# Mutating a nanobody against a Xanthomonadaceae MmcQ/YjbR protein

The target is an MmcQ/YjbR family DNA-binding protein from Xanthomonadaceae.

Target sequence: MPARPKVDEKTLRGWMEGWPGVGTDVKWGNDLCFLVAGKMFCVHCLDGAGKGSLSFKVEDARFLELTDRPGFVPAPYLARAHWVKLDDPSALARAELQALLRRAYELILARLPKKTQRELAG

Starting nanobody, numbered sequentially along the chain: QVQLQESGGGLVQAGGSLRLSCAASAAIFEFYIVGWYRQAPGKERAAAAAAGGDGNTWAADSVKGRFTISRDNAKNTVYLQMNSLKPEDTAVYYCAAYDVRELGGDYWGQGTQVTVSS

Here is the predicted structure of the unmutated complex.
């Protein structure tokens, strides 16, 4: 597969902005953060050496498995919390990437107070 | 809750140096990304430098080569060594911390004034 469509800011917003409770914020220079009820689940680097990369939360049990795959590394700054970084998101099949991002959202959603979870489900 | 206390600000002549410190009250400091923001008069607050608990550091282009961030996890402290200071570095410098486990909200210090005279 010589070229998959670029996974850029527009694509990510199209996938995730419609998910209940999702907002965005730019932190620490040029990091576009996707949040659910104010808590980060995914970070997209907009500029600099890591431009285009995607970091996101994974299950604790999957951290070692995922970071052993080509193209995945422990996320700088966030590895202690079991975040991974995908240097080139377009190298991954789109359906698999979307499933990983959906799972990141669900992991963080599940940590929210139960009242908040119910509010977002309605 | 994390409390952050900045120190080390003051008045210095252009070309001089200052070292800012940010002491944090945190149970497990290694889970915090700690950085420095600055706000010059009439300007928006801007990130200057940051240090992760894993040893990664970052500095904005405007200060790269002149400012060095470091951290001492045993003392729950982050330092900003500011060399070759210029009048445009005059600002209130704020320490900020982000808990990578909580994944939301920043903690902020009260700020320390740095004034660089020409």
């Amino acid at each position: 597969m010589p070229a998959r469509p670029k996974v850029d800011e527009k694509t990510l917003r199209g996938w995730m902005e419609g998910w209940p409770g999702v907002g965005t914020d730019v932190k620490w220079g040029n990091d576009l953060c996707f949040l659910v009820a104010g808590k980060m689940f995914c970070v997209h680097c907009l500029d600099g050496a890591g431009k285009g990369s995607l970091s996101f939360k994974v299950e604790d049990a999957r951290f070692l498995e995922l970071t052993d795959r080509p193209g995945f590394v422990p996320a700088p700054y966030l590895a202690r919390a079991h975040w991974v970084k995908l240097d080139d998101p377009s190298a991954l099949a789109r359906a698999e990437l979307q499933a990983l991002l959906r799972r990141a959202y669900e992991l963080i959603l599940a940590r929210l107070p139960k009242k908040t979870q119910r509010e977002l489900a309605g | 809750q994390v409390q952050l206390q900045e120190s080390g600000g003051g008045l210095v002549q252009a070309g001089g140096s200052l070292r800012l410190s940010c002491a944090a009250s945190a149970a497990i400091f290694e889970f915090y990304i700690v950085g420095w923001y600055r706000q010059a008069p009439g300007k928006e607050r801007a990130a200057a430098a940051a240090a992760g608990g894993d040893g990664n550091t970052w500095a904005a282009d405007s200060v790269k080569g002149r400012f060095t961030i470091s951290r001492d996890n045993a003392k729950n402290t982050v330092y900003l060594q500011m060399n070759s200071l210029k009048p445009e570095d005059t600002a209130v410098y704020y320490c900020a911390a982000y808990d990578v486990r909580e994944l939301g909200g920043d903690y902020w210090g009260q700020g320390t004034q740095v004034t660089v005279s020409s």

All structures and binding outcomes here are computed, and none is measured.

1. D106->F in the nanobody's CDR3 is predicted to be severely damaging. In the starting design, our first incumbent, D106 forms a salt bridge with K27 on a strand of the target. Phenylalanine has no charge to offer the lysine, and the mutant finds no reliable binding pose. We keep the aspartate.

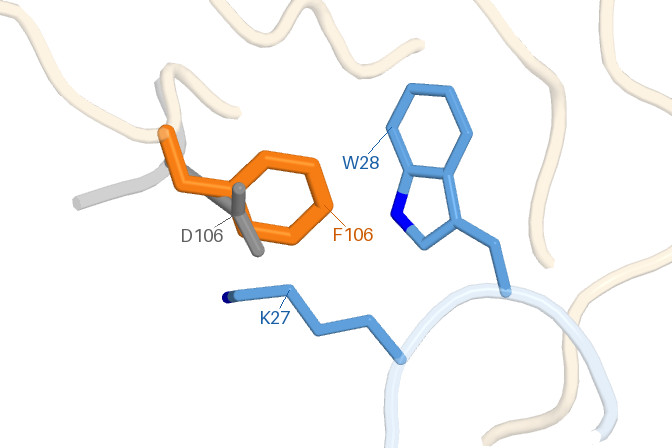
D106->F beside target K27 and W28, overlaid on the earlier pose, with the old side chain gray, the new one orange and target residues blue. Dashes in these pictures mark polar contacts in a single prediction; the description keeps to bonds found in a majority of the models.

2. G53->L + L103->H is predicted to diminish binding sharply. G53 in CDR2 only grazes target R80, whereas L103 in CDR3 lies against target K39, M40, W83 and I108 and makes a main-chain hydrogen bond with M40. The mutant cannot be placed with confidence. Leucine may crowd CDR2, or histidine may suit that largely nonpolar patch poorly, but this step cannot separate the two.

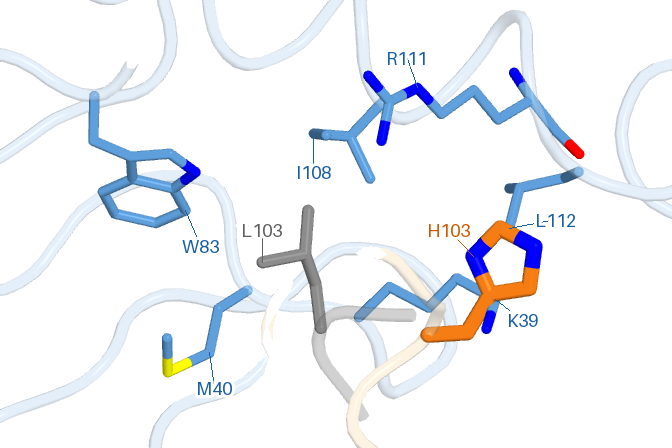
L103->H overlaid on the earlier pose, with target K39, M40, W83 and I108.

3. I33->T, in CDR1, is predicted to be very damaging. The isoleucine rests against two target aromatics, W28 and Y77. Threonine keeps the beta branch but is smaller and polar, and no convincing complex forms. The likely reading is that these rings need a hydrophobic partner, so I33 stays.

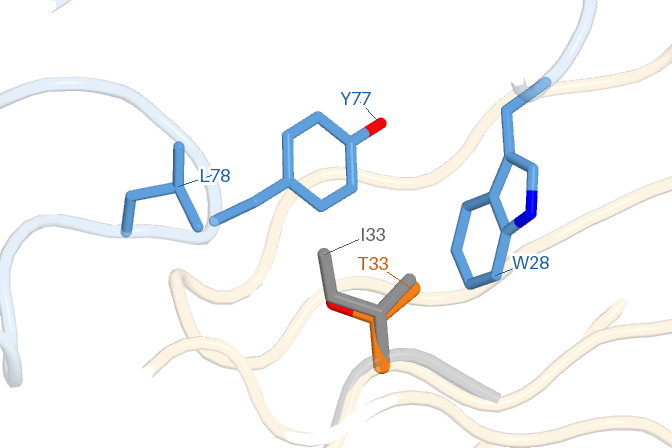
I33->T overlaid on the earlier pose, near target W28, Y77 and L78.

4. For F31->T + V100->L, the prediction is greatly diminished binding. F31 in CDR1 lies against target R80, a natural partner for an aromatic ring, and V100 in CDR3 meets target L78 and A81. Both mutations therefore alter the packing on one target loop. The pose becomes uncertain, and the pair alone does not tell us which is responsible.

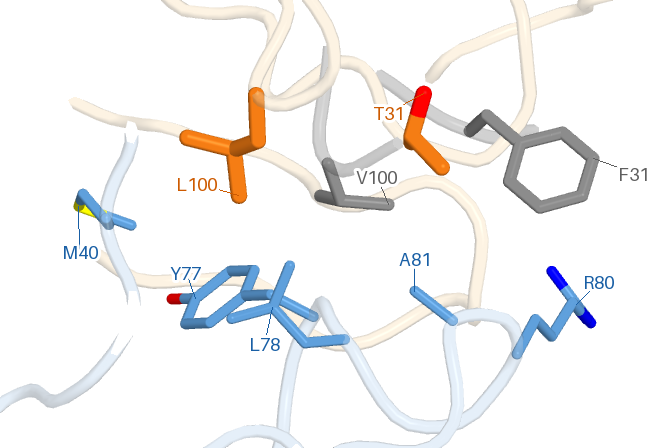
F31->T + V100->L, with target Y77, L78, R80 and A81.

5. G105->L is predicted to be damaging, though less so than the mutations so far. This CDR3 glycine just brushes target G38, and the leucine finds no consistent partner on the target. The contacts explain little here, although an exposed hydrophobic side chain may simply be a burden to the loop. The incumbent stands.

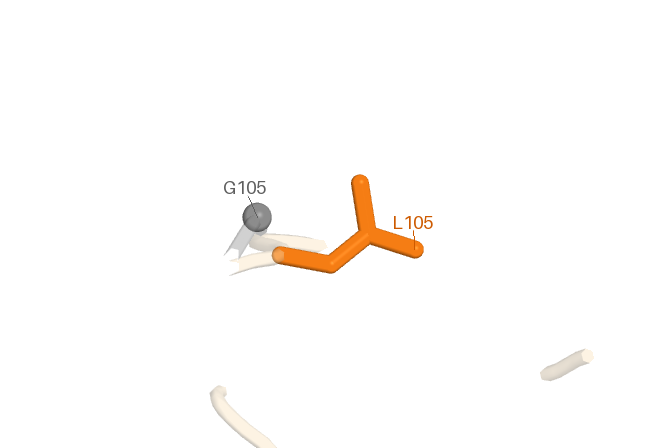
G105->L, with no target residue near enough to be drawn.

6. D106->S is predicted to diminish binding heavily. Serine is small and polar, but it cannot replace the salt bridge to target K27, and the model settles on no dependable pose. Since a large and a small neutral residue fare alike, the loss of charge is the probable cause in this background.

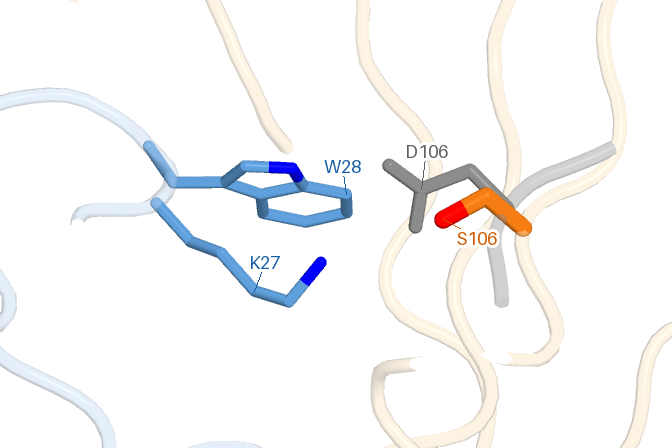
D106->S overlaid on the earlier pose, beside target K27 and W28.

7. V100->L, now on its own, is predicted to be highly damaging. The valine's fit against target L78 and A81 gives way to an ill-defined complex. Leucine is also hydrophobic but branches one carbon farther out, so shape is the likely problem. This mutation could account for step 4, which leaves the effect of F31->T unknown.

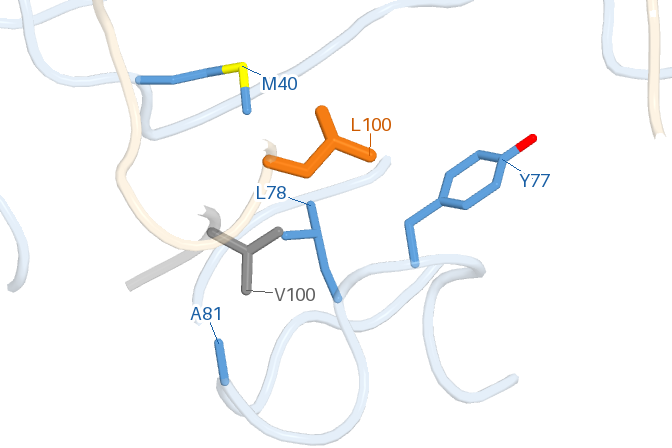
V100->L among target M40, Y77, L78 and A81.

8. With D54->Q in CDR2, binding is predicted to diminish steeply. The aspartate hydrogen-bonds to the main chain of target Y77, an interaction that depends on precise reach. Glutamine is longer and neutral, and the nanobody no longer docks convincingly. The short carboxylate probably helps fix CDR2 against this loop, and we retain it.

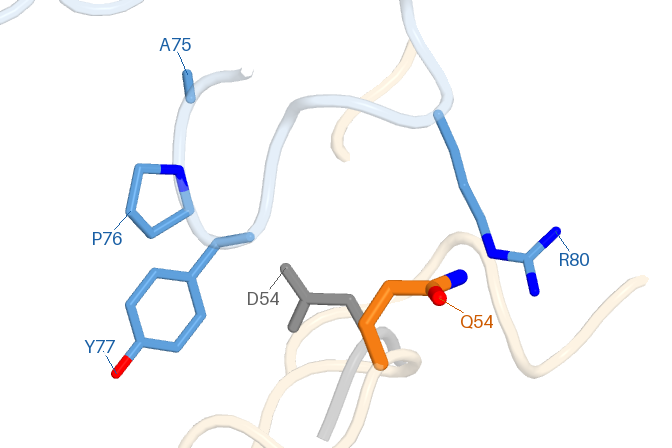
D54->Q overlaid on the earlier pose, near target A75, P76, Y77 and R80.

9. L103->E is predicted to be tolerated, with essentially no change. The glutamate gives up the leucine's contacts with target K39, M40, W83 and I108 and only skims target R111. The rest of the interface adjusts, perhaps in compensation. Nanobody E30 gains a salt bridge to target R80, and the main chain of G53 hydrogen-bonds to the same arginine. Nanobody Y98 leaves target W28 and hydrogen-bonds to the backbone of M40. Leucine thus looks replaceable, but without a gain it stays.

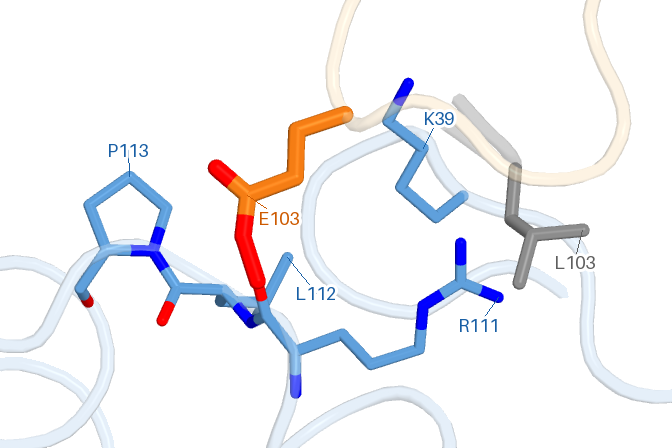
L103->E with the old nanobody overlaid on the new pose, near target K39, R111, L112 and P113.

10. W58->G, in CDR2, is predicted to boost binding. The tryptophan rests on target G29. Once it is gone, the main chain at position 58 hydrogen-bonds to target Y77, and nanobody Y98 gains packing against target K27. The indole was probably holding CDR2 away from a better fit, so a large residue at an interface is not necessarily a helpful one. This mutant becomes the incumbent.

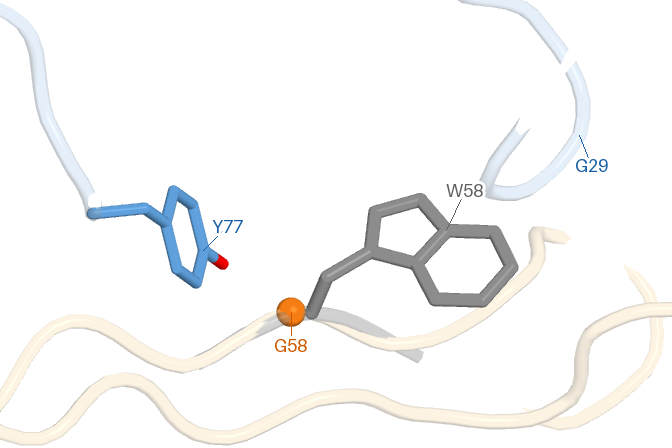
W58->G, with target G29 and Y77.

11. D106->F, repeated on the G58 background, is predicted to be severely damaging. As in step 1, the salt bridge to target K27 is removed and no trustworthy pose emerges. The change in CDR2 is evidently not enough to make up for the aspartate, and the incumbent is unchanged.

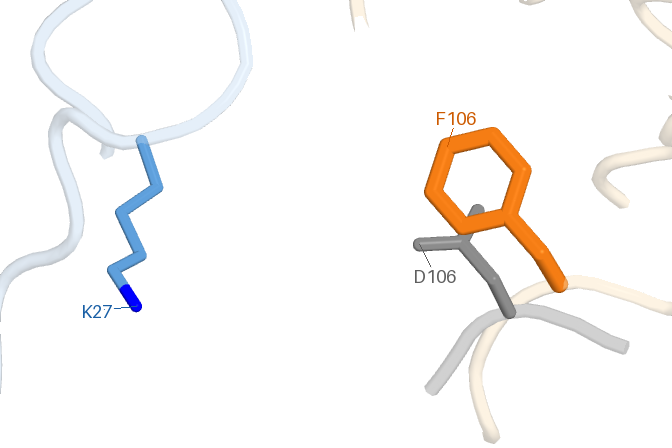
D106->F beside target K27.

12. G105->E + D106->F is predicted to be advantageous. F106 now packs against target K27 and W28 in place of the salt bridge, and framework Y37 of the nanobody gains a hydrogen bond to the W28 backbone. An aromatic ring suits both the lysine's aliphatic stem and the indole. The only difference from step 11 is E105, yet neither it nor the glycine it replaces holds a lasting contact with the target. It may act by restoring the loop's negative charge or by changing its conformation. G105->E is not tested alone, and the two mutations go forward together.

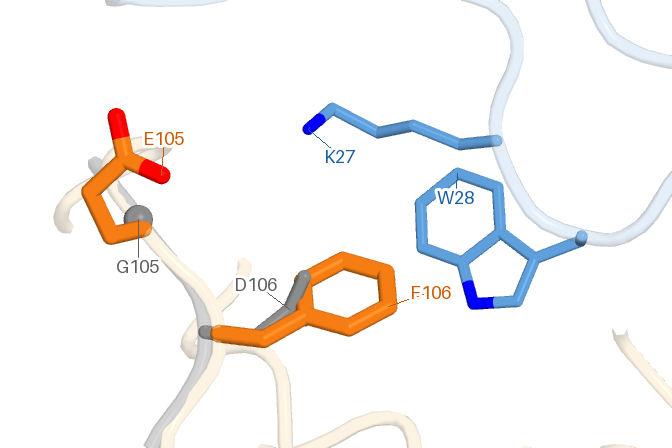
G105->E + D106->F, with target K27 and W28.

13. N56->S in CDR2 is predicted to boost binding further. The asparagine leans on target P76 and Y77. Serine lets go of P76, stays against Y77 and adds a hydrogen bond to its main chain, plausibly because the short side chain puts a hydroxyl at the right distance. The gain comes even though nanobody L103 loses its backbone hydrogen bond to target M40. S56 joins the incumbent.

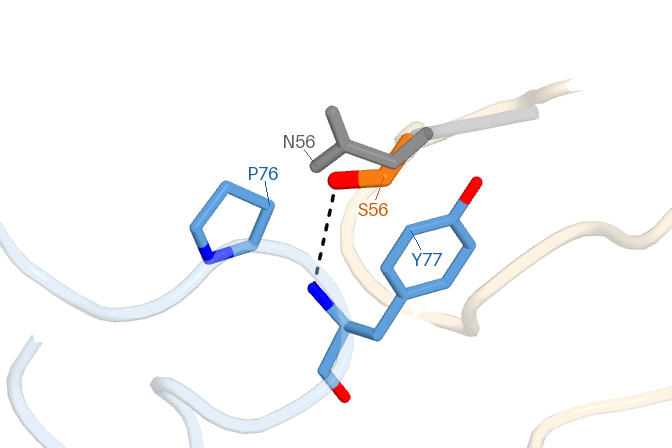
N56->S beside target P76 and Y77.

14. Y98->M, in CDR3, is predicted to be strongly damaging. Methionine touches the same target residues as tyrosine: K27, W28 and M40. Nanobody E102 even picks up a salt bridge to target K39, and L103 recovers its backbone bond to M40. However, L103 loses its packing on target K39, and F106 comes away from K27. These exchanges hardly explain so large a drop, but the rigid ring may brace its CDR3 neighbours in a way that a flexible chain cannot. We keep Y98.

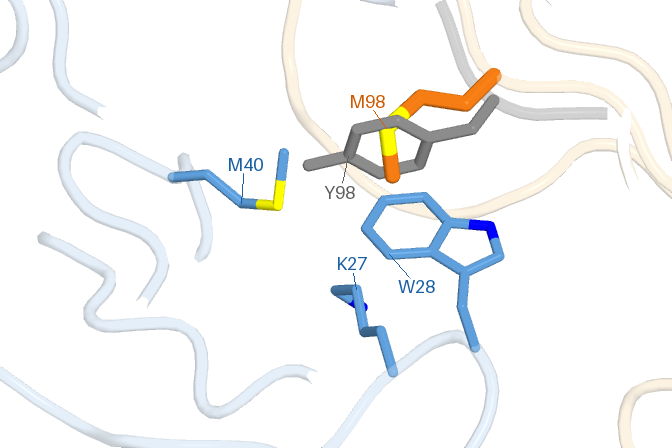
Y98->M among target K27, W28 and M40.

15. V100->I is predicted to be advantageous. Isoleucine meets the same target residues as valine, L78 and A81, and the backbone hydrogen bond between nanobody L103 and target M40 returns. Unlike leucine in step 7, it keeps valine's beta branch while adding a carbon. That suggests the site accepts extra volume if the shape is preserved, although leucine was tried on an earlier background. I100 is carried forward.

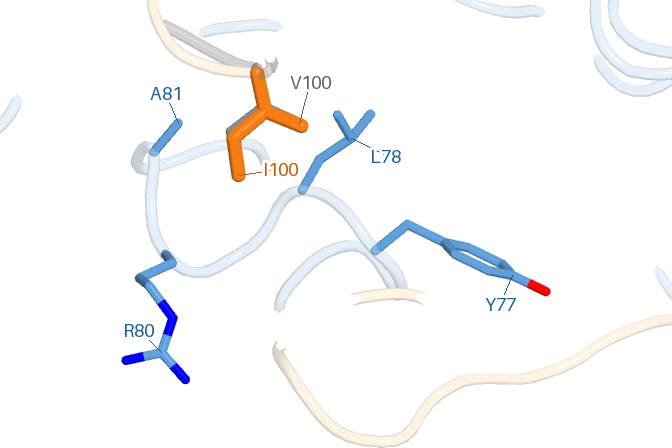
V100->I, with target Y77, L78, R80 and A81.

16. G53->A is predicted to diminish binding. Alanine, like glycine, makes only glancing contact with target R80. Nanobody E30 gains a salt bridge and a backbone hydrogen bond to that arginine, while L103 loses its backbone bond to target M40. Even a methyl group seems to shift the fit, perhaps because this CDR2 turn needs glycine's conformational freedom. That would also be consistent with step 2. Glycine remains.

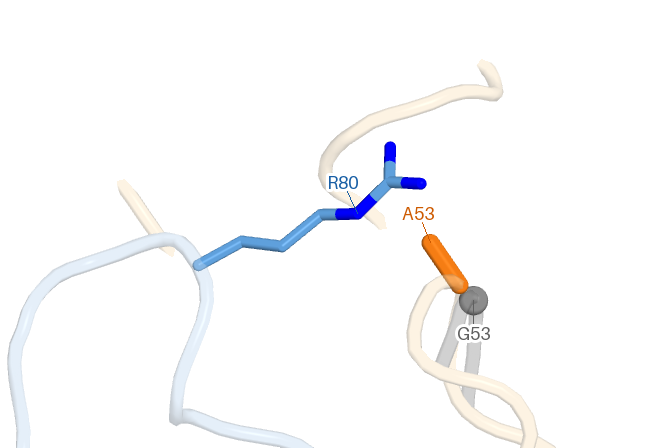
G53->A near target R80.

17. S56->T is predicted to be tolerated, leaving binding about where it was. Threonine packs against target P76 and Y77 but lacks serine's hydrogen bond to the Y77 main chain. The added packing may roughly offset the lost bond, and the incumbent keeps its serine.

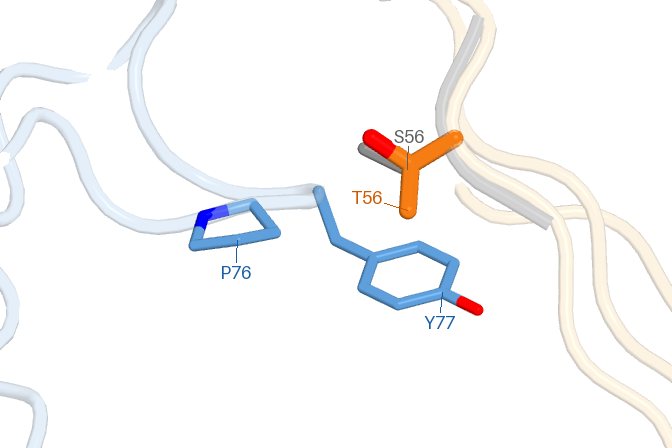
S56->T beside target P76 and Y77.

18. G52->V + E102->A is predicted to be very damaging. G52 in CDR2 lightly touches target Y77, and E102 in CDR3 makes a backbone hydrogen bond to target K39. The mutant has no well-defined pose. Valine could crowd the approach to Y77, while alanine removes a negative charge near the lysine, although it could in principle keep the backbone bond. We cannot assign the loss to either, and neither is kept.

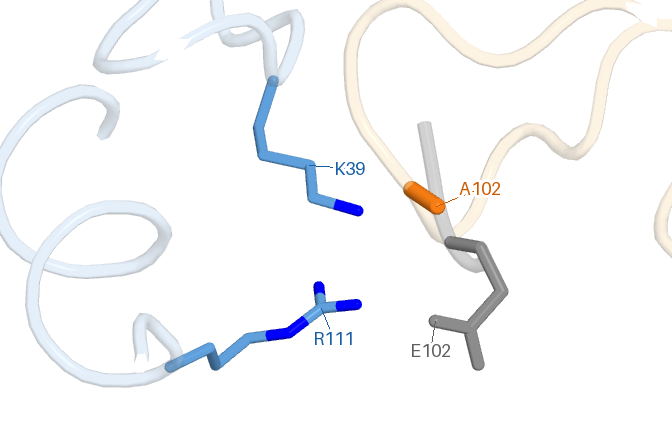
E102->A overlaid on the earlier pose, near target K39 and R111.

The best design is the incumbent from step 15, carrying N56->S + W58->G + V100->I + G105->E + D106->F. It is predicted to bind far better than the starting nanobody, and its interface is modelled with confidence.

Final sequence: QVQLQESGGGLVQAGGSLRLSCAASAAIFEFYIVGWYRQAPGKERAAAAAAGGDGSTGAADSVKGRFTISRDNAKNTVYLQMNSLKPEDTAVYYCAAYDIRELGEFYWGQGTQVTVSS

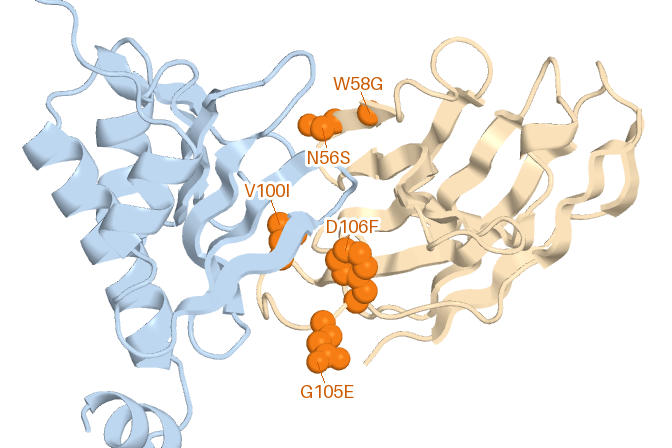
The whole final complex, with the target pale blue, the nanobody pale orange and the side chains that differ from the start as orange spheres.

The predictions favor a binder that fits closely around the target's Y77 loop. In CDR2 that means short side chains: aspartate at 54, serine or threonine at 56, and glycine at 53 and 58. In the final model, nanobody D54 and S56 hydrogen-bond to the Y77 main chain, while the backbones of T57 and G58 also bond to Y77. Along the same target loop, L78 and A81 favor a beta-branched hydrophobic residue at nanobody position 100, preferably isoleucine. E30 and F31 of the nanobody cover target R80, though neither is tested alone.

Around target K27, W28 and M40, the predictions favor hydrophobic and aromatic partners: isoleucine at 33, bridging W28 and Y77, tyrosine at 98, and phenylalanine at 106 when E105 accompanies it. Framework Y37 and A47 add contacts to W28. Farther along CDR3, the main chain of R101, E102 and L103 hydrogen-bonds to target R111, K39 and M40, respectively. The side chain at 103 appears more forgiving, since glutamate matches leucine in the starting background.

The predictions argue against added bulk at nanobody positions 53 and 54, tryptophan at 58, threonine at 33, methionine at 98 and leucine at 100 or 105. They also disfavor removing the aspartate at 106 while position 105 is still glycine.